# Design review: a minibinder for acyl-coenzyme A thioesterase 13

The target is acyl-coenzyme A thioesterase 13 from leotiomyceta.

Target sequence: MTSTPSQPPAANDVPAESDPAAFAHVQNYIETRCNASPIYAFLFNPGLRLTHVSKGLVVARLPLTANHLNSSGSIHGSVSATIVDWAGGLAVAAWDLRDATGVSVDINISYLSGAKAGDEIEIEGRVEKCGGSLAFTHVNIYKVAADGSRGATVANGRHTKFVRSR

Starting design, a minibinder: PSDLPPGGVRVSLVERNGRRSLVLDIVDEAGQYFPYSLPQELIEDPDIKAEALDLFYEILDPDQQAQFRRQAEEQFGWN

A model of the two together, with the target as the first chain:
């Protein structure tokens, strides 16, 4: 009963409650480390809202604006890639509340559907496994449905980080 | 990438332009493809390579773990 390689299910196991310490840590990480980068600041401010943090798991929402779109009016592939890069690091920060999340060594992304200005997306970053030197993360980007629930997958990515432990 | 059936897994060294990467290829039951990759520079360190293989195994479900173990034992002496 534990095998789940089937169709994307309804929202995967996101615990009902955040871990308050992890939430505060990731919120501070966004505000200090991430927002120091002009690329991240441009894409995520002021609309990004962190909605859940627990061990190795972050969930956030972002309203899409013209700044996120390609010439056809749909979310730009480079924006989705930047979100995968960003959320993988946040998931590692949520894993054990570390300050430095290492460097990206590989990102693989599938682009599955579109999203346009006026849509909101939900970003889920999750640590699959984290060792002393390596972290393997999985990021999913969903469109938020009209009822506020998690809708269709816009993109997903695997993000491998070199995190070297102490 | 997708010569694997649904639920299939492959671990291998993939050569591109004279450089080898350690790659875990996963295909879920719906046929979606999910690779993880590590570049040559990292896997040249045998401790990092061993950690990668251990973590790859831990990512997989039991049926996929059996496939992985056979391949990793044969290719890398991993146990």
């Amino acid at each position: 009963m534990t095998s789940t390689p089937s169709q994307p299910p309804a929202a995967n196991d996101v615990p009902a409650e955040s871990d308050p310490a992890a939430f505060a840590h990731v919120q501070n990480y966004i505000e200090t480390r991430c927002n120091a980068s002009p690329i991240y600041a441009f894409l995520f401010n002021p609309g990004l809202r962190l909605t859940h943090v627990s061990k190795g798991l972050v969930v956030a929402r972002l309203p899409l604006t013209a700044n996120h779109l390609n010439s056809s009016g749909s979310i730009h592939g480079s924006v989705s890639a930047t979100i995968v890069d960003w959320a993988g690091g946040l998931a590692v920060a949520a894993w054990d509340l570390r300050d430095a999340t290492g460097v990206s060594v590989d990102i693989n992304i599938s682009y599955l559907s579109g999203a346009k200005a006026g849509d909101e997306i939900e970003i889920e970053g999750r640590v699959e496994k984290c060792g002393g030197s390596l972290a393997f993360t999985h990021v999913n980007i969903y469109k938020v449905a009209a009822d506020g629930s998690r809708g269709a997958t816009v993109a997903n990515g695997r993000h491998t980080k070199f995190v070297r432990s102490r | 990438p997708s010569d694997l059936p649904p639920g299939g897994v492959r671990v291998s060294l993939v050569e591109r332009n004279g450089r080898r990467s350690l790659v875990l290829d996963i295909v879920d039951e719906a046929g979606q493809y999910f690779p993880y990759s590590l570049p040559q520079e990292l896997i040249e360190d045998p401790d990092i390579k061993a950690e990668a293989l251990d973590l790859f195994y831990e990512i997989l479900d039991p049926d996929q773990q059996a496939q992985f173990r056979r391949q990793a034992e044969e290719q890398f002496g991993w146990n």

The structures and the changes in binding described here were all computed; none was measured.

1. The first template, meaning the best design so far, was the starting design itself. The substitution was Ser37Thr, on the binder's third strand, where Ser37 packed against Asp106 of the target. The variant scored level with the template, which stayed as it was. Thr37 kept the contact with Asp106. The two side chains are both small and carry a hydroxyl, so a near-neutral result is plausible.

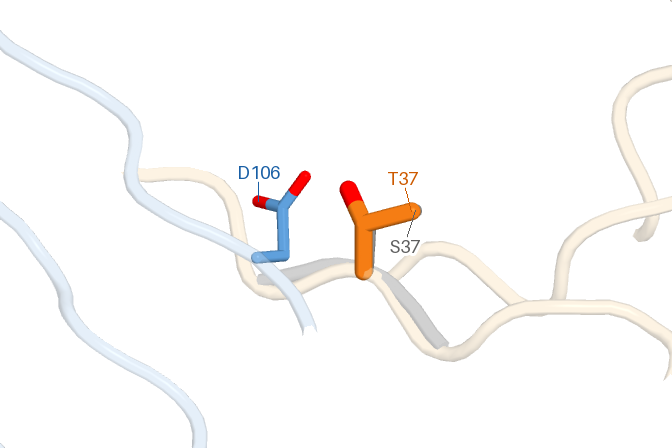
Close-up of Ser37Thr beside target Asp106, with the old side chain in gray, the new one in orange and the target in blue. The close-ups each come from a single predicted structure, whose polar contacts are dashed; the text goes by what most predictions agree on, which may be fewer bonds.

2. Two substitutions were made together: Tyr36Thr on the third strand and Glu51Met on the second helix. Tyr36 packed on the target's Phe136 and Arg158. Glu51 lay along the target loop from Gly131 to Leu134, its side chain hydrogen-bonded to the backbone of Gly132, Ser133 and Leu134. The pair scored far below the template and was dropped. The model gave no reliable placement for either new residue. Methionine cannot replace a carboxylate's hydrogen bonds, which may have contributed, but the two effects cannot be separated.

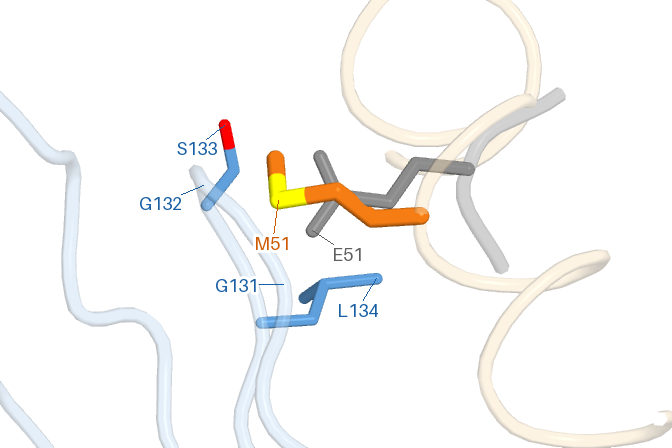
Close-up of Glu51Met, laid onto the earlier design's pose, with target Gly131, Gly132, Ser133 and Leu134.

3. Ile59Lys changed a second-helix residue that packed on the target's Lys129 and Phe136. It underperformed the template in silico, and Ile59 was kept. Lys59 formed a salt bridge with target Glu128 and still touched Lys129, but its contact with Phe136 was gone. Elsewhere, the binder's Phe34 reached His138 and Tyr36 hydrogen-bonded to Glu128. The new polar contacts apparently did not repay the lost greasy one.

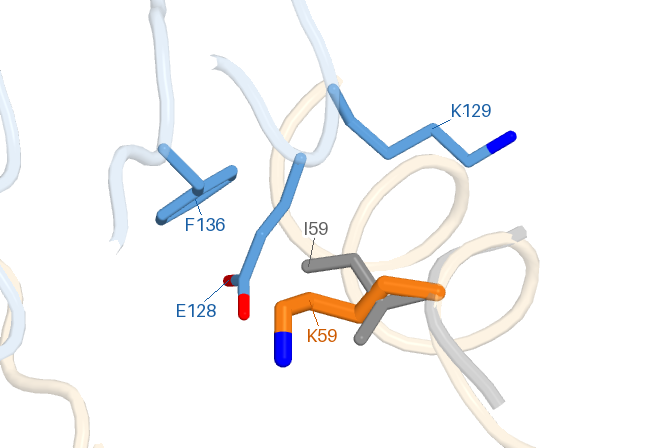
Close-up of Ile59Lys with target Glu128, Lys129 and Phe136.

4. The same helix position was then given Ile59Leu, again replacing a side chain that packed on target Lys129 and Phe136. The prediction barely moved, and the template was retained. Leu59 made the same two contacts. Isoleucine and leucine are equal in size and similarly hydrophobic, which probably accounts for the tie.

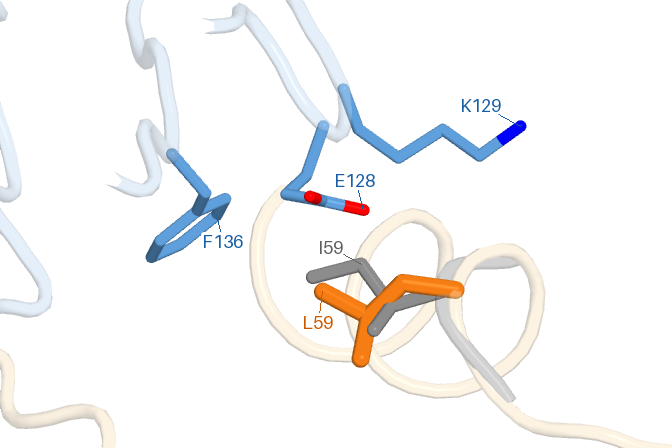
Close-up of Ile59Leu with target Glu128, Lys129 and Phe136.

5. Glu29Leu, in a loop, was combined with Leu42Lys on the first helix. Glu29 had no steady contact with the target, while Leu42 packed on the target's Val105 and Phe162. Together they ranked about even with the template, which was not changed. Lys42 held both contacts, perhaps through the hydrophobic part of its long chain, and Leu29 still touched nothing steadily. The binder's Ser37 gained hydrogen bonds to Asp106 and, through its backbone, to Thr160, and Leu38 reached Phe136, with no visible benefit to the ranking.

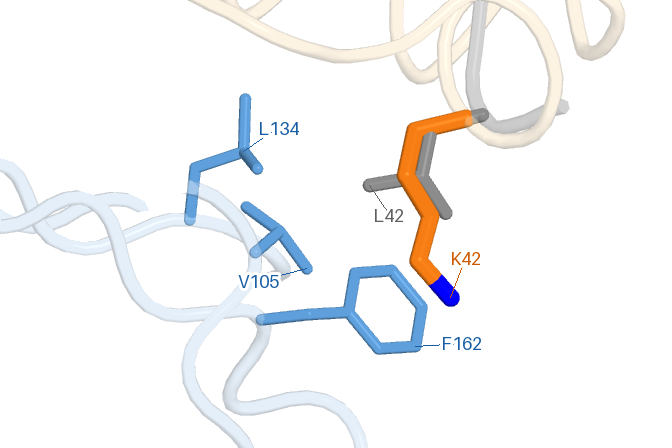
Close-up of Leu42Lys with target Val105, Leu134 and Phe162.

6. Two neighbors on the third strand changed at once, Tyr36Leu and Leu38Asp. Tyr36 packed on the target's Phe136 and Arg158, and Leu38 on its Leu134. This pair was predicted to diminish binding severely, so neither substitution was carried forward. Neither new side chain could be placed with confidence. Putting a charged aspartate where leucine had met leucine is a likely part of the problem, though the share owed to Tyr36Leu is unknown.

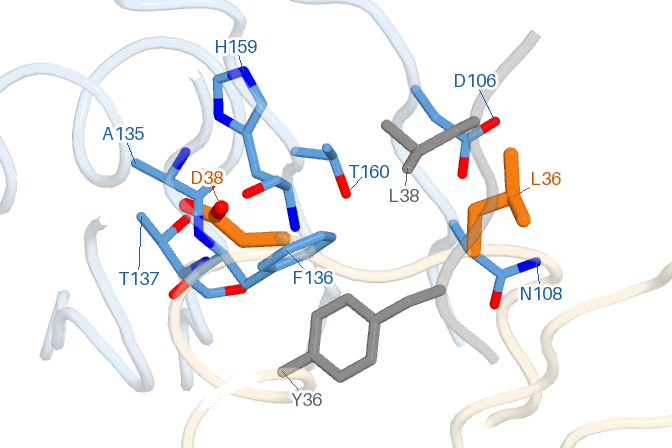
Close-up of Tyr36Leu and Leu38Asp, laid onto the earlier design's pose, with target Asp106, Asn108, Ala135, Phe136, Thr137, His159 and Thr160.

7. On the second helix, Glu51Asn was paired with Glu58Asp. Glu51 made the hydrogen bonds to the target's Gly132-Leu134 backbone, and Glu58 packed on target Lys129. The variant scored far below the template, which was kept. No dependable pose emerged for Asn51 or Asp58. Both new side chains are shorter than glutamate and may not have reached as far, but the pairing hides which one mattered.

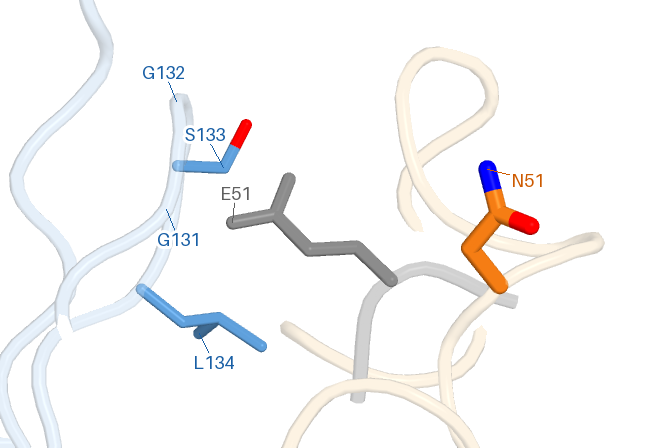
Close-up of Glu51Asn, laid onto the earlier design's pose, with target Gly131, Gly132, Ser133 and Leu134.

8. Leu55Trp was a lone substitution in the middle of the second helix, where Leu55 packed on the target's Lys129, Gly131 and Phe136. A large drop in predicted binding followed, and Leu55 stayed. Trp55 touched the same three residues. Ser37 gained a backbone hydrogen bond to Asp106 and Glu58 a salt bridge with Lys129, while Glu51 lost its packing on Gly132. These contacts do not explain so large a fall; the bulk of tryptophan may have been hard to accommodate.

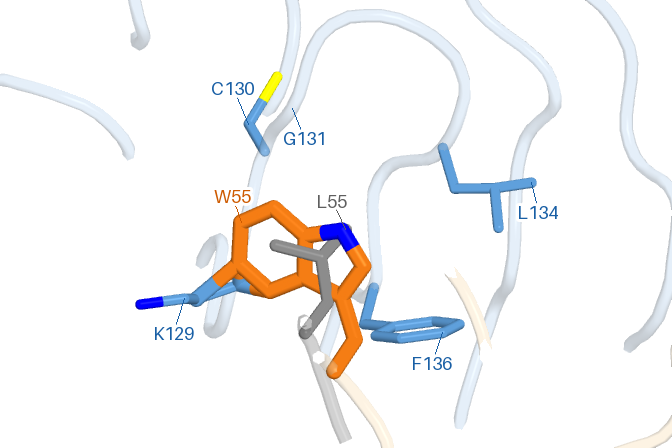
Close-up of Leu55Trp with target Lys129, Cys130, Gly131, Leu134 and Phe136.

9. Glu51Thr, on the second helix, came with Asp61Leu in a loop. Glu51 again supplied the hydrogen bonds to the backbone of target Gly132, Ser133 and Leu134, whereas Asp61 had no lasting contact with the target. In silico the pair underperformed by a wide margin and was discarded. Neither replacement had a trustworthy position in the model. Threonine is shorter than glutamate and uncharged, so losing the loop contacts is a reasonable suspicion, not a proven cause.

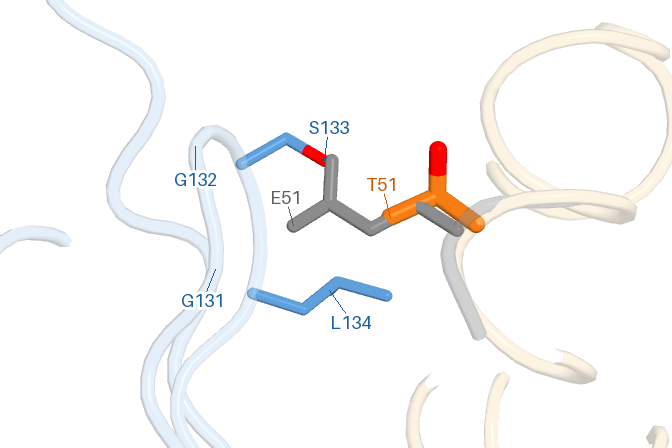
Close-up of Glu51Thr with target Gly131, Gly132, Ser133 and Leu134.

10. Tyr36Ile on the third strand was joined by Leu42His on the first helix. Tyr36 packed on the target's Phe136 and Arg158, and Leu42 on its Val105 and Phe162. The result scored far below the template, which remained in place. Both new residues kept the listed contacts. Phe34 added packing on Asn156 and Ser37 a backbone hydrogen bond to Asp106, but Ile48 lost Leu134 and Glu51 lost Gly132. Losing tyrosine's aromatic ring may have hurt, although the paired histidine leaves that open.

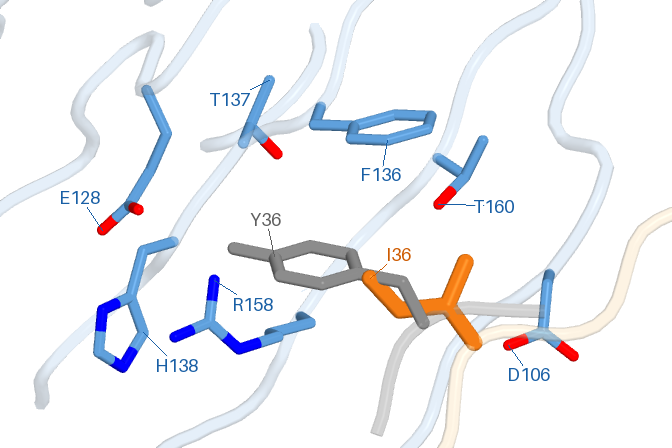
Close-up of Tyr36Ile with target Asp106, Glu128, Phe136, Thr137, His138, Arg158 and Thr160.

11. Phe34Tyr and Ser37Lys were introduced together on the third strand. Phe34 packed on the target's Arg158 and Ser37 on its Asp106. The pair outperformed the template in silico, so both substitutions were carried forward. Tyr34 and Lys37 touched the same target residues as before. Lysine's positive charge suits a neighbor such as Asp106, which may have helped, but the two contributions were not separated.

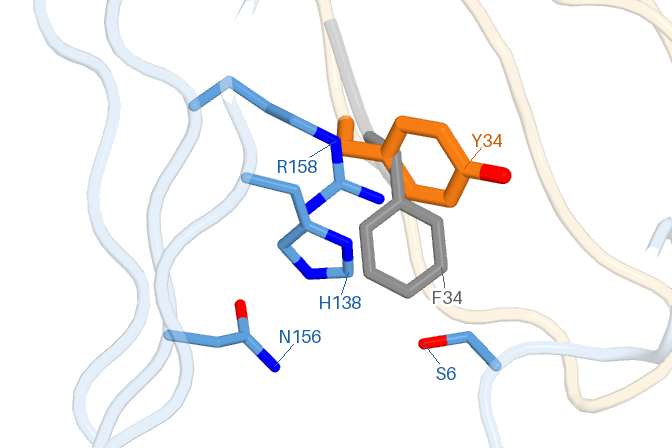
Close-up of Phe34Tyr with target Ser6, His138, Asn156 and Arg158.

12. With Tyr34 and Lys37 now in the template, Pro35Ile and Leu38Trp were tried on the same strand. Pro35 packed on the target's Asn108, and Leu38 on its Leu134. Predicted binding fell sharply, and both original residues were kept. The model could not settle either new side chain. Tryptophan is much larger than leucine, so crowding at position 38 is possible, but Pro35Ile cannot be cleared of blame.

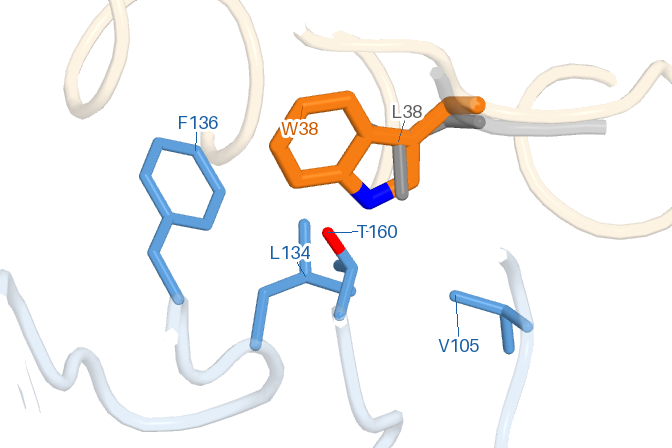
Close-up of Leu38Trp with target Val105, Leu134, Phe136 and Thr160.

13. Gln32Leu on the third strand was combined with Ile59Met on the second helix. Gln32 was only marginally near target Ser110, Leu112 and Asn156, while Ile59 packed on Lys129 and Phe136. This variant scored above the template, and both substitutions were retained. Met59 kept its two contacts, Leu32 made no steady one, and a hydrogen bond between the binder's Tyr36 and target Arg158 disappeared. The contacts do not show where the gain came from; methionine at least preserved the hydrophobic character of position 59.

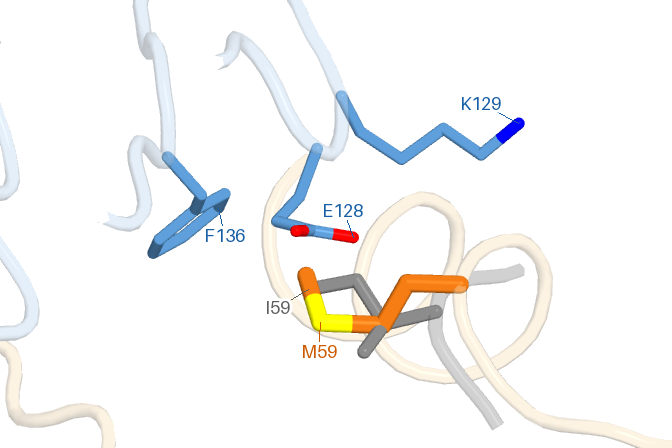
Close-up of Ile59Met with target Glu128, Lys129 and Phe136.

14. The updated template, now with Leu32 and Met59, received a single substitution, Pro35Tyr, on the third strand. Pro35 packed on target Asn108. The change was predicted to boost binding, and Tyr35 joined the template. It still packed on Asn108 and added a hydrogen bond to it through its own backbone. The binder's Tyr36 regained its hydrogen bond to Arg158, while Leu55 no longer packed on Gly131. The additional hydrogen bonds probably outweighed that small loss.

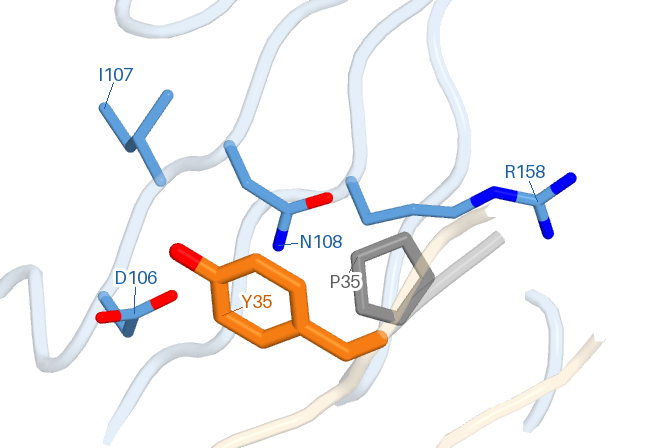
Close-up of Pro35Tyr with target Asp106, Ile107, Asn108 and Arg158.

15. Tyr35Ser and Tyr36Leu replaced adjacent third-strand tyrosines. Tyr35 packed on and hydrogen-bonded to target Asn108; Tyr36 packed on Phe136 and Arg158, with a hydrogen bond to Arg158. The double variant scored below the template, so both tyrosines stayed. Ser35 had only fleeting contact with Asp106 and Asn108. Leu36 kept its packing but not the hydrogen bond, which leucine's side chain cannot make. The loss fits the weaker contacts at both positions.

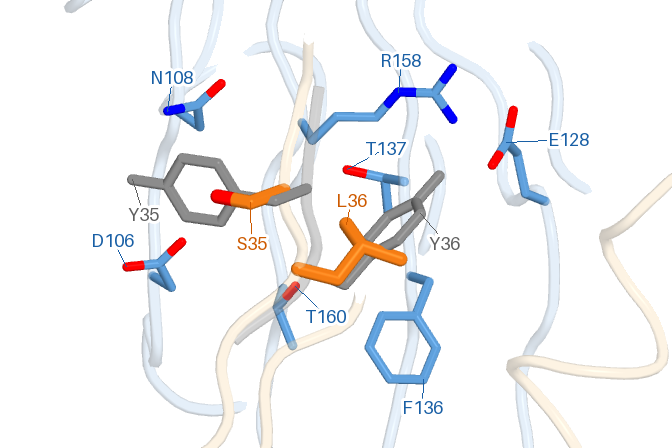
Close-up of Tyr35Ser and Tyr36Leu with target Asp106, Asn108, Glu128, Phe136, Thr137, Arg158 and Thr160.

16. Leu32His on the third strand was tested with Glu51Asn on the second helix. Leu32 lay loosely near target Ser110 and Asn156, and Glu51 held the Gly131-Leu134 loop by packing and hydrogen bonds. The outcome was a steep predicted loss, and the template was unchanged. His32 shifted to slight contact with target Thr4 and Pro5. Asn51 kept only a hydrogen bond to Ser133; Leu55 regained Gly131, but Ile48 lost Leu134. The shorter Asn51 probably held the loop less well, though His32 may also have contributed.

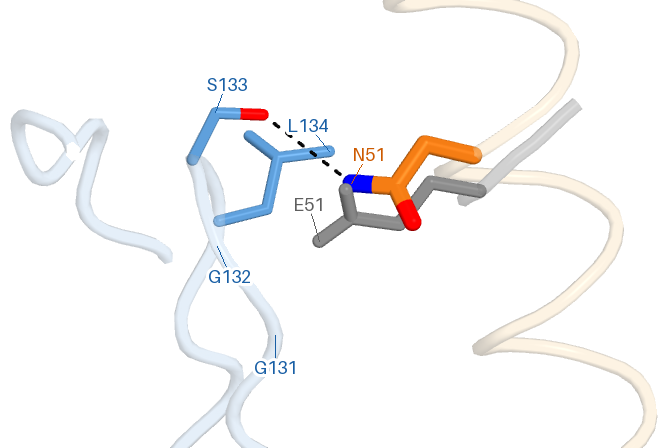
Close-up of Glu51Asn with target Gly131, Gly132, Ser133 and Leu134.

17. Tyr34Leu and Tyr35Ser were made side by side on the third strand. Tyr34 packed on target Arg158, and Tyr35 packed on and hydrogen-bonded to Asn108. The variant ranked far below the template, and neither substitution was kept. Leu34 still touched Arg158, but Ser35 only grazed Asn108 and Arg158. The side chain of Tyr36 gained a hydrogen bond to the backbone of target Thr137, which did not compensate. Small, non-aromatic replacements seem to suit this stretch poorly, with the blame shared between the two.

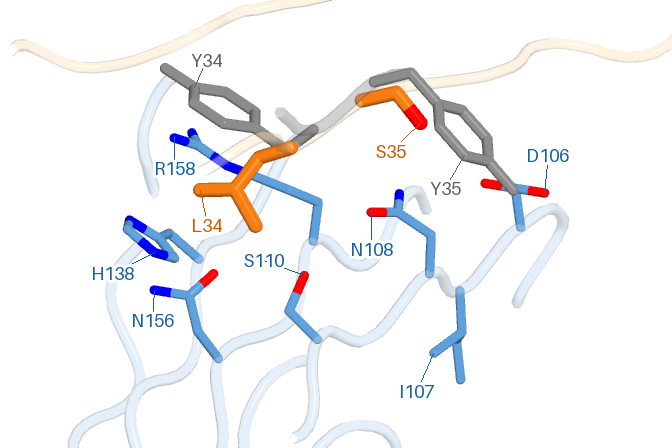
Close-up of Tyr34Leu and Tyr35Ser with target Asp106, Ile107, Asn108, Ser110, His138, Asn156 and Arg158.

The template left after the last step was the best design overall, and it scored far above the starting design. It carried Gln32Leu, Phe34Tyr, Pro35Tyr, Ser37Lys and Ile59Met.

Final design: PSDLPPGGVRVSLVERNGRRSLVLDIVDEAGLYYYYKLPQELIEDPDIKAEALDLFYEMLDPDQQAQFRRQAEEQFGWN

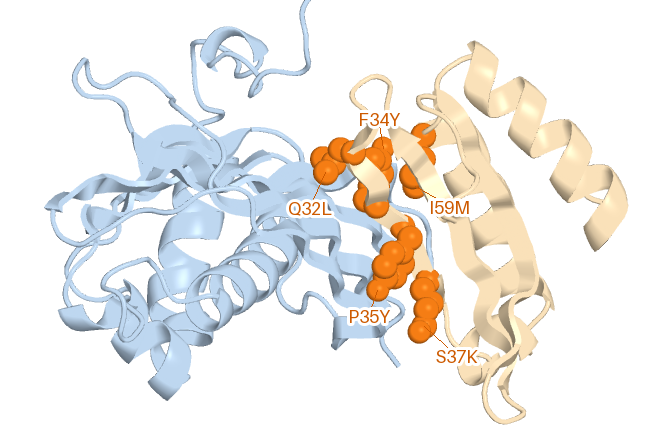
The whole final complex, with the target in pale blue, the binder in pale orange and the side chains that differ from the start as orange spheres.

What this target wants from a binder, as far as the predictions go, is a strand and a helix working together.

On the third strand, they favor tyrosine at positions 34, 35 and 36, facing target Arg158, Asn108 and Phe136. The support is firmest at 35, where proline to tyrosine helped on its own. At 34 and 36, every replacement of tyrosine lowered the score, but always alongside another change. Lysine at 37, near the target's Asp106, arrived in a favorable pair; serine and threonine there were equivalent. Leucine at 38, against Leu134, is the cautious choice, since aspartate and tryptophan both appeared in pairs that failed badly in the model.

On the second helix, glutamate at 51 looks most worth protecting. Its side chain hydrogen-bonds to the backbone of the target's Gly132-Leu134 loop, and each pair that replaced it with methionine, threonine or asparagine fell far. Leucine at 55 should not be enlarged to tryptophan, a result seen in isolation. Position 59 favors an uncharged, hydrophobic side chain against Phe136: leucine matched isoleucine, methionine came in with a gain, and lysine lost ground despite its salt bridge.

Position 42, on the first helix, is less clear. Leucine packs on Val105 and Phe162, lysine was tolerated, and histidine was seen only in a pair that did poorly.

The predictions therefore favor keeping the strand's tyrosines, the helix's glutamate and the hydrophobic contacts around Phe136 and Leu134. They advise against trading any of these for a short polar side chain, or for a new charge facing a hydrophobic patch.